Recognition of a winged helix regulator by a minibinder

A site that mixes hydrocarbon side chains, charged groups and exposed loop backbone poses a double problem: a binder must cover the nonpolar surface without stranding polar groups that give up their water. Here the site belongs to a two-component transcriptional regulator of the winged helix family, from Chroococcales, and the binder has 89 residues.

Target sequence: MTTRQLFVKNNPIPLTMKEFELLKYLMSHPQKVLSREKILENVWGEGFQGESNVIEVYIRYLRIKIENEDHKRLIHTVRGVGYVLREG

Starting binder: MSKKAKKALRKARLKARRERFLQKFFKKANKRGNGTLKYPESSDNSKAAKLLYKVLKGFIRISDDDDDDDEEADAELEKYMDEFFDLIQ

The predicted pose of the binder on its target:
């Protein structure tokens, strides 16, 4: 396989359908730690065969778009477990 | 009405309140971008992010608070939602 040029955008990516579905799932379970497995199943679907780190990528995309100069997080990482939508 | 019945009614009200705001948020997103949230260019992008933050913060608070009868909090959340979606259309 030869090296291919990747699509590069310098502008912020708008909230895509998958980012929105991830946000909706988090909003449906506020203040509950959602495991990475549950997030994969409910947002990417049962039987998802892609890379499991896709969640970290999309969480980063959401954080960039909702957590800015105020620096107060709404999406929190619980290491080894998953993510939670909460204040503080 | 018993204390147990009052607690159950409050929980049902909280659920309905949360679901109403979720459905409203989702309906507006589908109307404006086929389920995507398209931020405007440059300076309005920062305003959109701030409004979305206020919407999410307000939603977390109404979902966690035992005070279901706070009509001002509900109205404020709806106002932020309307402002957010008006900005990003």
């Amino acid at each position: 396989m030869t090296t291919r040029q990747l699509f590069v955008k310098n502008n912020p990516i708008p909230l895509t359908m998958k980012e929105f579905e991830l946000l909706k799932y988090l909003m449906s379970h506020p203040q509950k730690v959602l495991s990475r497995e549950k997030i994969l199943e409910n947002v990417w679907g049962e039987g998802f065969q892609g890379e499991s780190n896709v969640i970290e990528v999309y969480i980063r995309y959401l954080r960039i778009k909702i957590e800015n100069e105020d620096h107060k997080r709404l999406i929190h990482t619980v290491r080894g477990v998953g993510y939670v939508l909460r204040e503080g | 009405m018993s204390k147990k019945a009052k607690k159950a009614l409050r929980k049902a009200r909280l659920k309905a309140r949360r679901e109403r705001f979720l459905q409203k948020f989702f309906k507006k997103a589908n109307k404006r971008g086929n389920g995507t949230l398209k931020y405007p260019e440059s300076s309005d992008n920062s305003k959109a992010a701030k409004l979305l933050y206020k919407v999410l913060k307000g939603f977390i608070r109404i979902s966690d608070d035992d005070d279901d009868d706070d009509e001002e909090a509900d109205a404020e959340l709806e106002k932020y939602m309307d402002e957010f979606f008006d900005l990003i259309q």

All structures and binding outcomes here are computed predictions, not measurements. Each mutant is compared with the parent, the best design so far, and replaces it only by improving on it. Substituted residues always belong to the binder, and the residues they touch to the target.

In the binder's second helix, K50 grazes the target's N68 and L52 rests against I66. Given K50->A and L52->V, the binder is predicted to bind worse. A50 only brushes H71, V52 has no steady partner, and the binder's R61 loses its salt bridge to E87. Valine may be too short to reach I66.

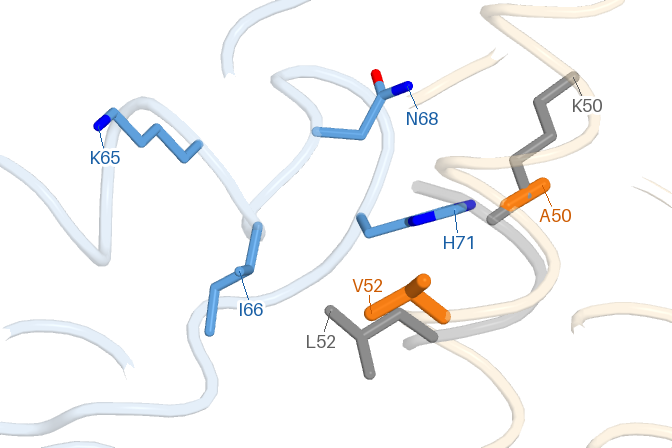
K50->A and L52->V near target K65, I66, N68 and H71, with old side chains gray, new ones orange and target residues blue. Each close-up shows one of several predicted models, with close polar atoms joined by dashes; the discussion ignores those that don't recur across predictions.

In the binder's loop, A29 lies against F20 and G35 skims T16, M17 and F20. Making A29->R and G35->E weakens predicted binding. The pose shifts, neither new residue touches F20, and the binder's L37 loses its backbone hydrogen bond to L15. This loop may not accommodate both large, charged side chains.

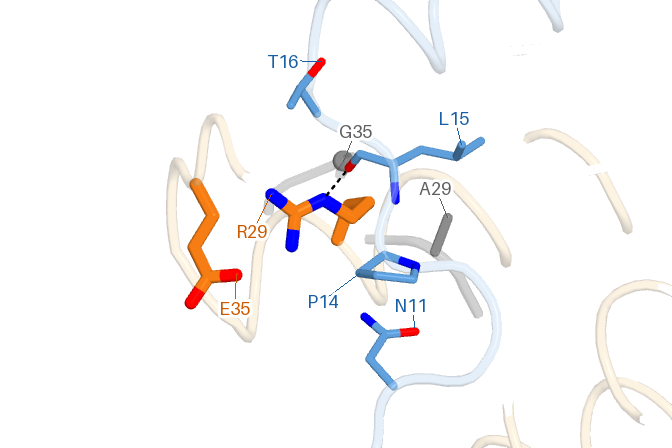
A29->R and G35->E near target N11, P14, L15 and T16, with the old binder superposed on the new pose.

The next mutant combines K50->R, beside N68, with S63->D, where serine meets P30. Predicted affinity turns out about the same. R50 grazes H71 and D63 grazes P30 and Q31, suggesting edge positions where charges can stay hydrated.

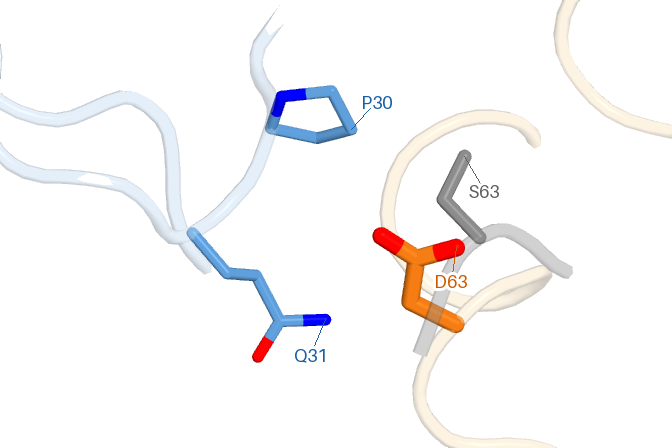
S63->D beside target P30 and Q31.

Two aromatics of the second helix change in Y53->F and F59->R; the tyrosine lies on K72 and L74, the phenylalanine on M27 and P30. The predicted consequence is weakened binding. No reliable pose emerges. Placing a charge against nonpolar M27 is a plausible cost, though the missing hydroxyl could also matter.

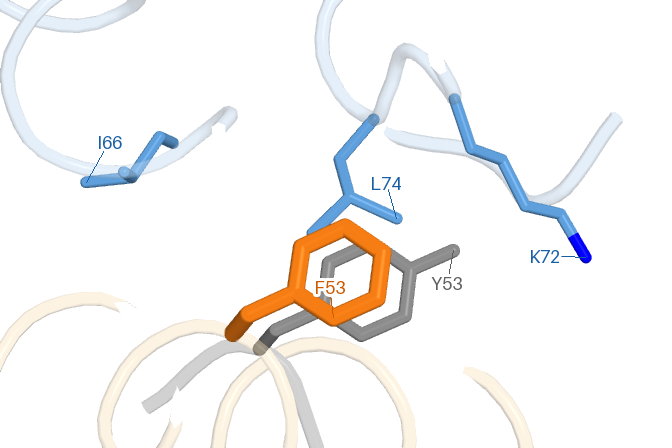
Y53->F near target I66, K72 and L74.

The binder's L56 nestles among L23, M27, I66 and L74, near F59 on M27 and P30. For the L56->S, F59->L variant, the modelled interface binds far worse. The binder finds no well-defined position, probably because small, polar serine leaves a hydrophobic pocket unfilled while the neighbouring ring is also lost.

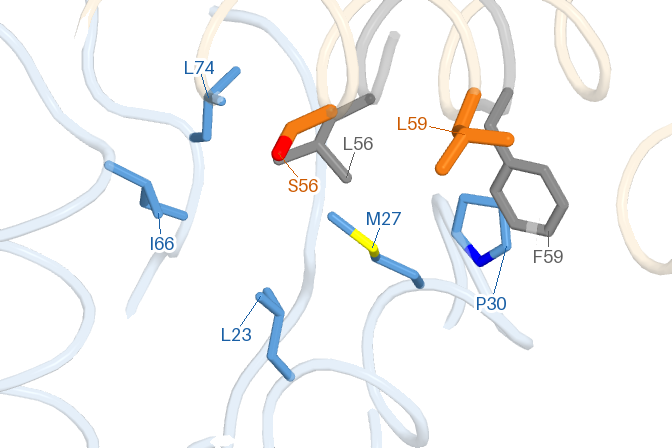
L56->S and F59->L with target L23, M27, P30, I66 and L74.

L52 covers the target's I66, and R61 pairs with its E87. If given L52->Q and R61->S, the binder is expected to bind far worse. Its placement becomes uncertain. A nonpolar contact and a salt bridge are altered together, so their shares cannot be separated.

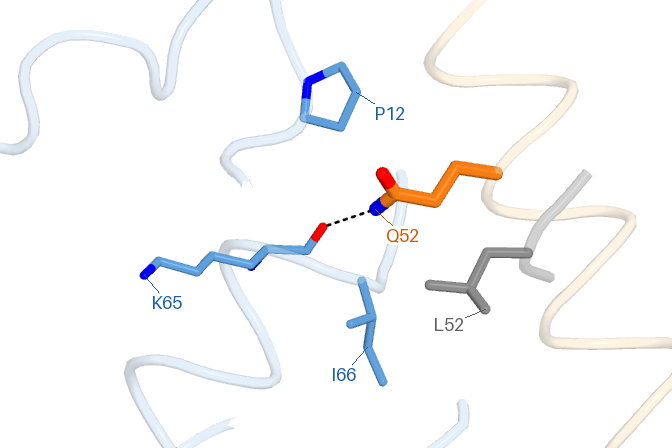
L52->Q near target P12, K65 and I66.

One helical turn beyond the pocket residue L56, I60 contacts Q31, L85 and R86. Introducing L56->Y and I60->Y greatly weakens predicted binding. No dependable complex results, perhaps because rigid phenolic rings crowd spaces that suit aliphatic chains.

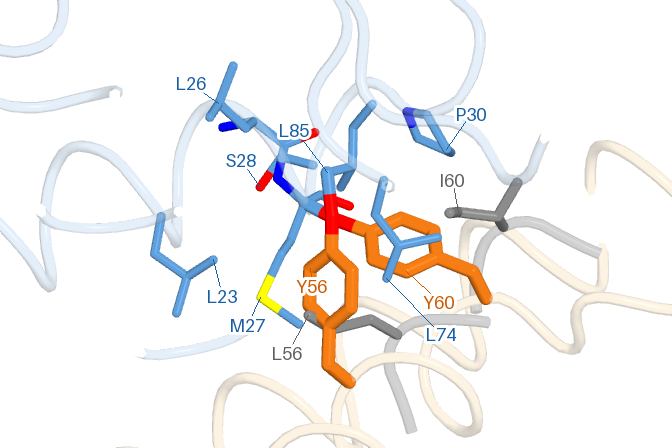
L56->Y and I60->Y among target L23, L26, M27, S28, P30, L74 and L85.

The binder's S46 has no steady partner, and K50 only grazes N68. Computed affinity following S46->T and K50->A is essentially unchanged. Neither new residue holds a contact. Since alanine is tolerated at 50 here, L52->V becomes the likelier cause of the first mutant's decline.

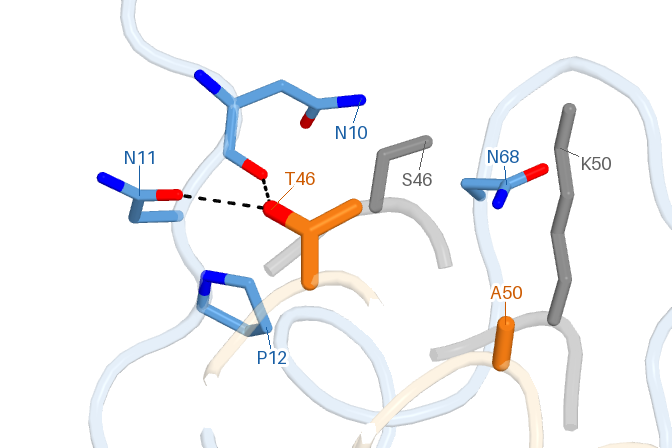
S46->T and K50->A near target N10, N11, P12 and N68.

In the loop, T36 brushes L15 and M17, while L37 lies on L15 and F20 and hydrogen-bonds to L15, backbone to backbone. The expected consequence of T36->Q and L37->F is preserved binding. Both new residues keep the same partners, consistent with a main-chain bond that either hydrophobic residue can supply.

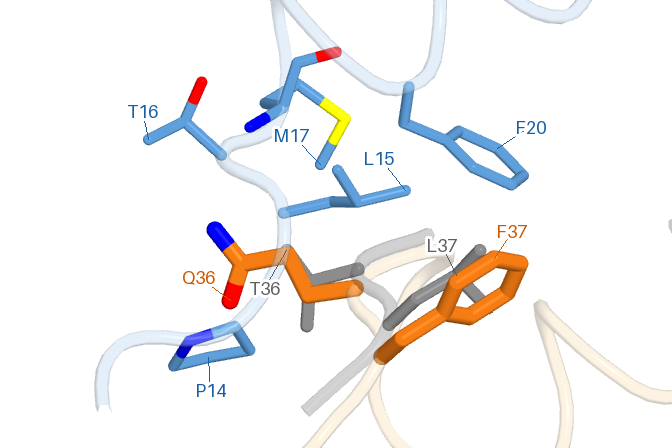
T36->Q and L37->F beside target P14, L15, T16, M17 and F20.

L56 occupies the pocket of L23, M27, I66 and L74, and S63 meets P30. For the L56->M, S63->A variant, the modelled interface binds better, and this mutant becomes the parent. M56 keeps the leucine's partners and also reaches I75, A63 stays on P30, and the binder's Y53 gains E67. Flexible, unbranched methionine may fill the pocket more deeply, though helix-favouring alanine could contribute too.

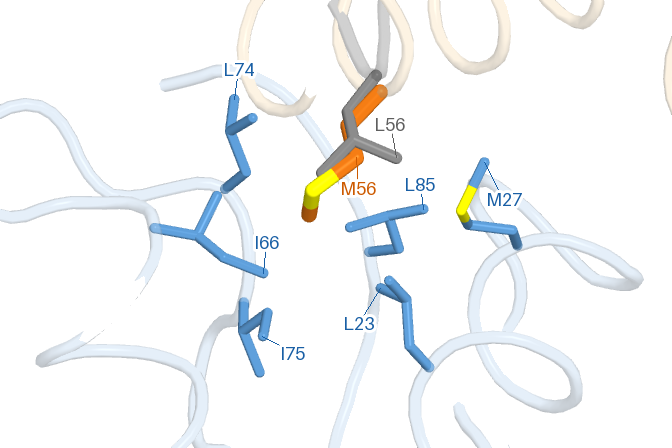
L56->M among target L23, M27, I66, L74, I75 and L85.

In this parent, N30 skims the target's F20 and F59 rests on M27. With N30->D and F59->L, the binder is predicted to bind worse. The pose shifts, D30 loses touch, L59 only grazes M27 and P30, and the binder's R61 separates from E87. Leucine may lack the broad face that phenylalanine offers methionine.

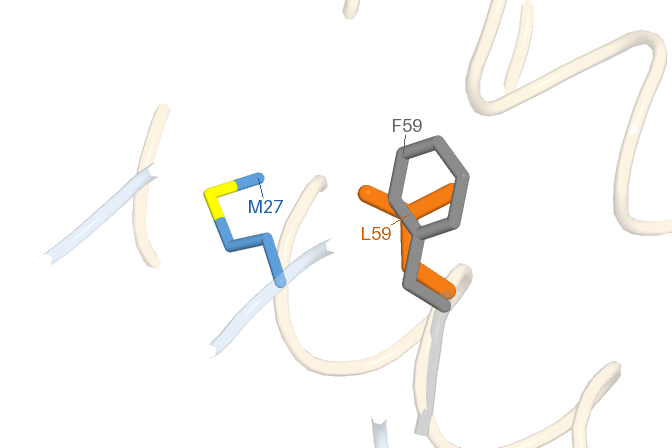
F59->L beside target M27.

R18, in the binder's first helix, lightly touches P30, while M56 fills the pocket. Combining R18->Y with M56->V sharply weakens predicted binding. No reliable pose remains. Short, branched valine is the stronger suspect, since it suits helices poorly and replaces a much more engaged residue.

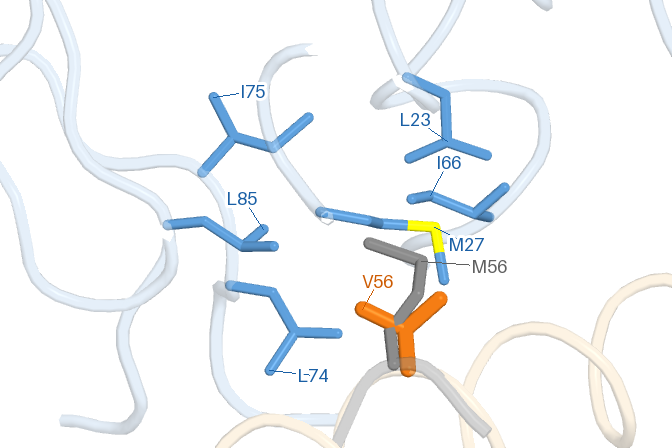
M56->V with target L23, M27, I66, L74, I75 and L85.

The binder's Y39 now lies on P12, and F59 on M27. Predicted affinity after Y39->Q and F59->M is lower. In a shifted pose, Q39 meets P14, M59 merely brushes M27 and P30, and the binder's M56 loses M27. Aromatic shape may matter at either position, beyond hydrophobicity alone.

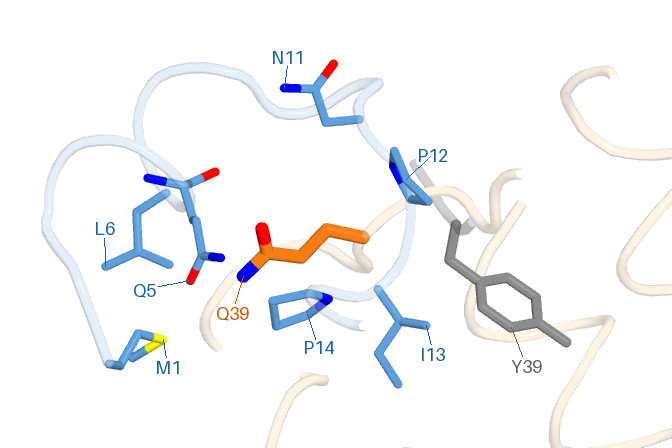
Y39->Q near target M1, Q5, L6, N11, P12, I13 and P14.

A29 sits against F20, and A49, in the second helix, just reaches K65 and I66. The computed consequence of A29->R and A49->K is strengthened binding, making this the parent. The pose shifts: R29 keeps F20 and hydrogen-bonds to the backbone of L15, while K49 lies along I66 and N68, with a backbone hydrogen bond to N68. Long side chains with polar tips appear to reach new partners, outweighing losses that include the binder's R61 bridge to E87. The earlier decline with R29 may therefore reflect G35->E or the different parent.

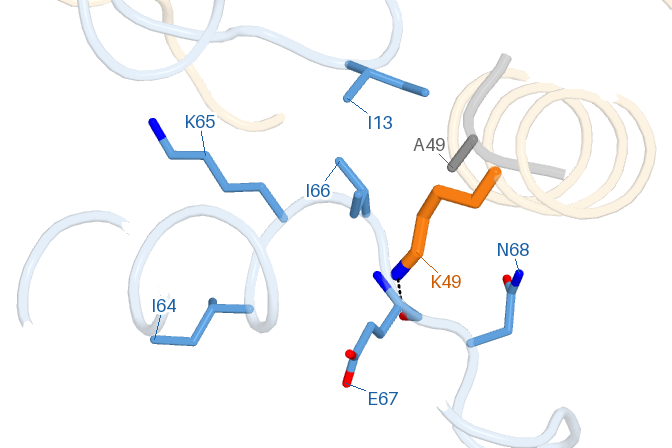
A49->K near target I13, I64, K65, I66, E67 and N68.

In this pose, the binder's L37 and Y39 both rest on P14. For the L37->F, Y39->F variant, the modelled interface binds better, and it takes over as parent. F37 contacts L15, F20 and L23, F39 contacts L15 and I66, and their backbones hydrogen-bond to those of L15 and I13, respectively. The loop seems to pair like a strand while burying both rings. Because L37->F was neutral alongside T36->Q, the gain may depend on shedding the tyrosine hydroxyl or on the changed pose.

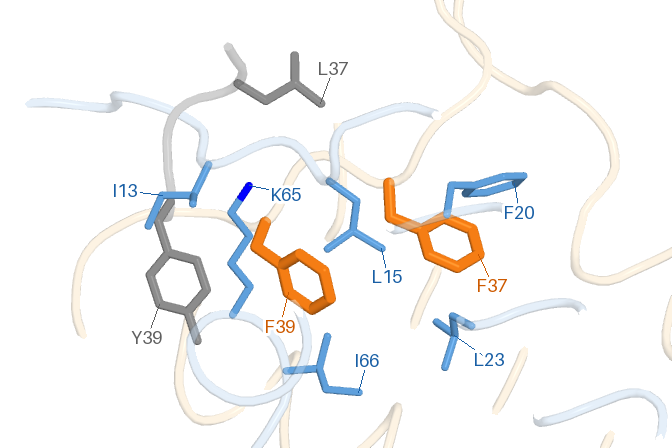
L37->F and Y39->F with target I13, L15, F20, L23, K65 and I66, the old binder superposed on the new pose.

K38 lies on P14, and K57 lies across L74 and forms a salt bridge with E87. Given K38->R and K57->R, the binder is expected to bind worse. R38 keeps P14, but R57 touches E87 without the salt bridge and leaves L74, while the binder's F26 loses L23, K24 and M27. Equal charge apparently does not ensure suitable geometry.

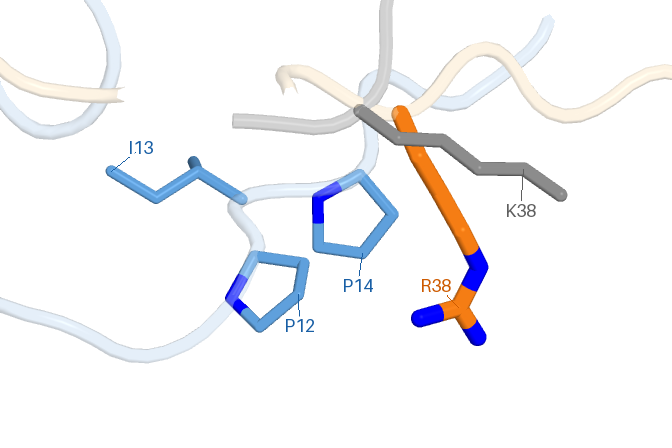
K38->R beside target P12, I13 and P14.

T36 touches F20 and hydrogen-bonds to the backbone of L15, and M56 fills its pocket. Substituting T36->P and M56->A greatly weakens predicted binding. P36 has no steady contact, A56 only grazes L74 and L85, and the binder's F39 loses its backbone bond to I13. Proline cannot donate a hydrogen bond and alanine probably leaves a cavity, so both may contribute.

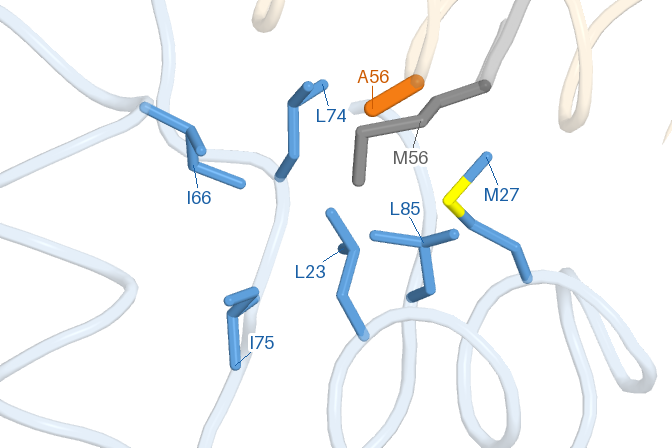
M56->A with target L23, M27, I66, L74, I75 and L85.

The best design overall carries A29->R, L37->F, Y39->F, A49->K, L56->M and S63->A. It is predicted to bind far better than the starting binder, with a confidently modelled interface.

Final binder: MSKKAKKALRKARLKARRERFLQKFFKKRNKRGNGTFKFPESSDNSKAKKLLYKVMKGFIRIADDDDDDDEEADAELEKYMDEFFDLIQ

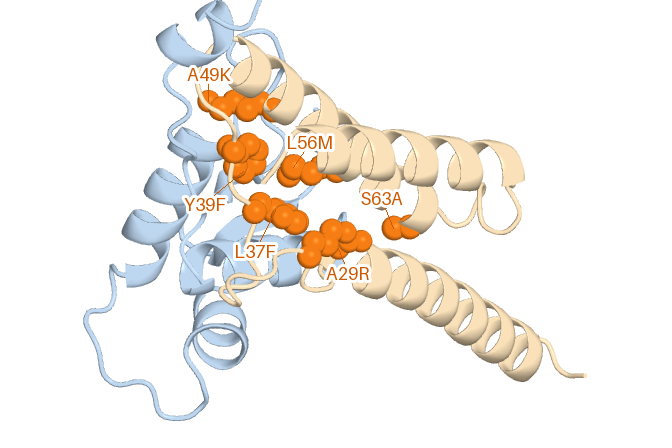
The final complex, with the target pale blue, the binder pale orange and side chains that differ from the start as orange spheres.

The predictions favor a binder that fills the target's L23, M27, I66, L74 and I75 pocket with a long, flexible, nonpolar residue at 56, preferably methionine. Around it, they favor leucine at 52 against I66 and phenylalanine at 59 against M27, with the binder's F26, Y53 and I60 extending the covered surface. In the loop, phenylalanines at 37 and 39 suit the nonpolar patch around L15 while their backbones pair with L15 and I13, supported by threonine at 36. At the margins, the preferred design has arginine at 29, lysine at 49 toward N68 and lysine at 57 toward E87; positions 46, 50 and 63 appear more forgiving.

The predictions argue against small, polar or bulky aromatic residues at 56, shorter or polar ones at 52, loss of the ring at 59 and proline at 36. Because every substitution is tested in a pair, these individual preferences remain inferences.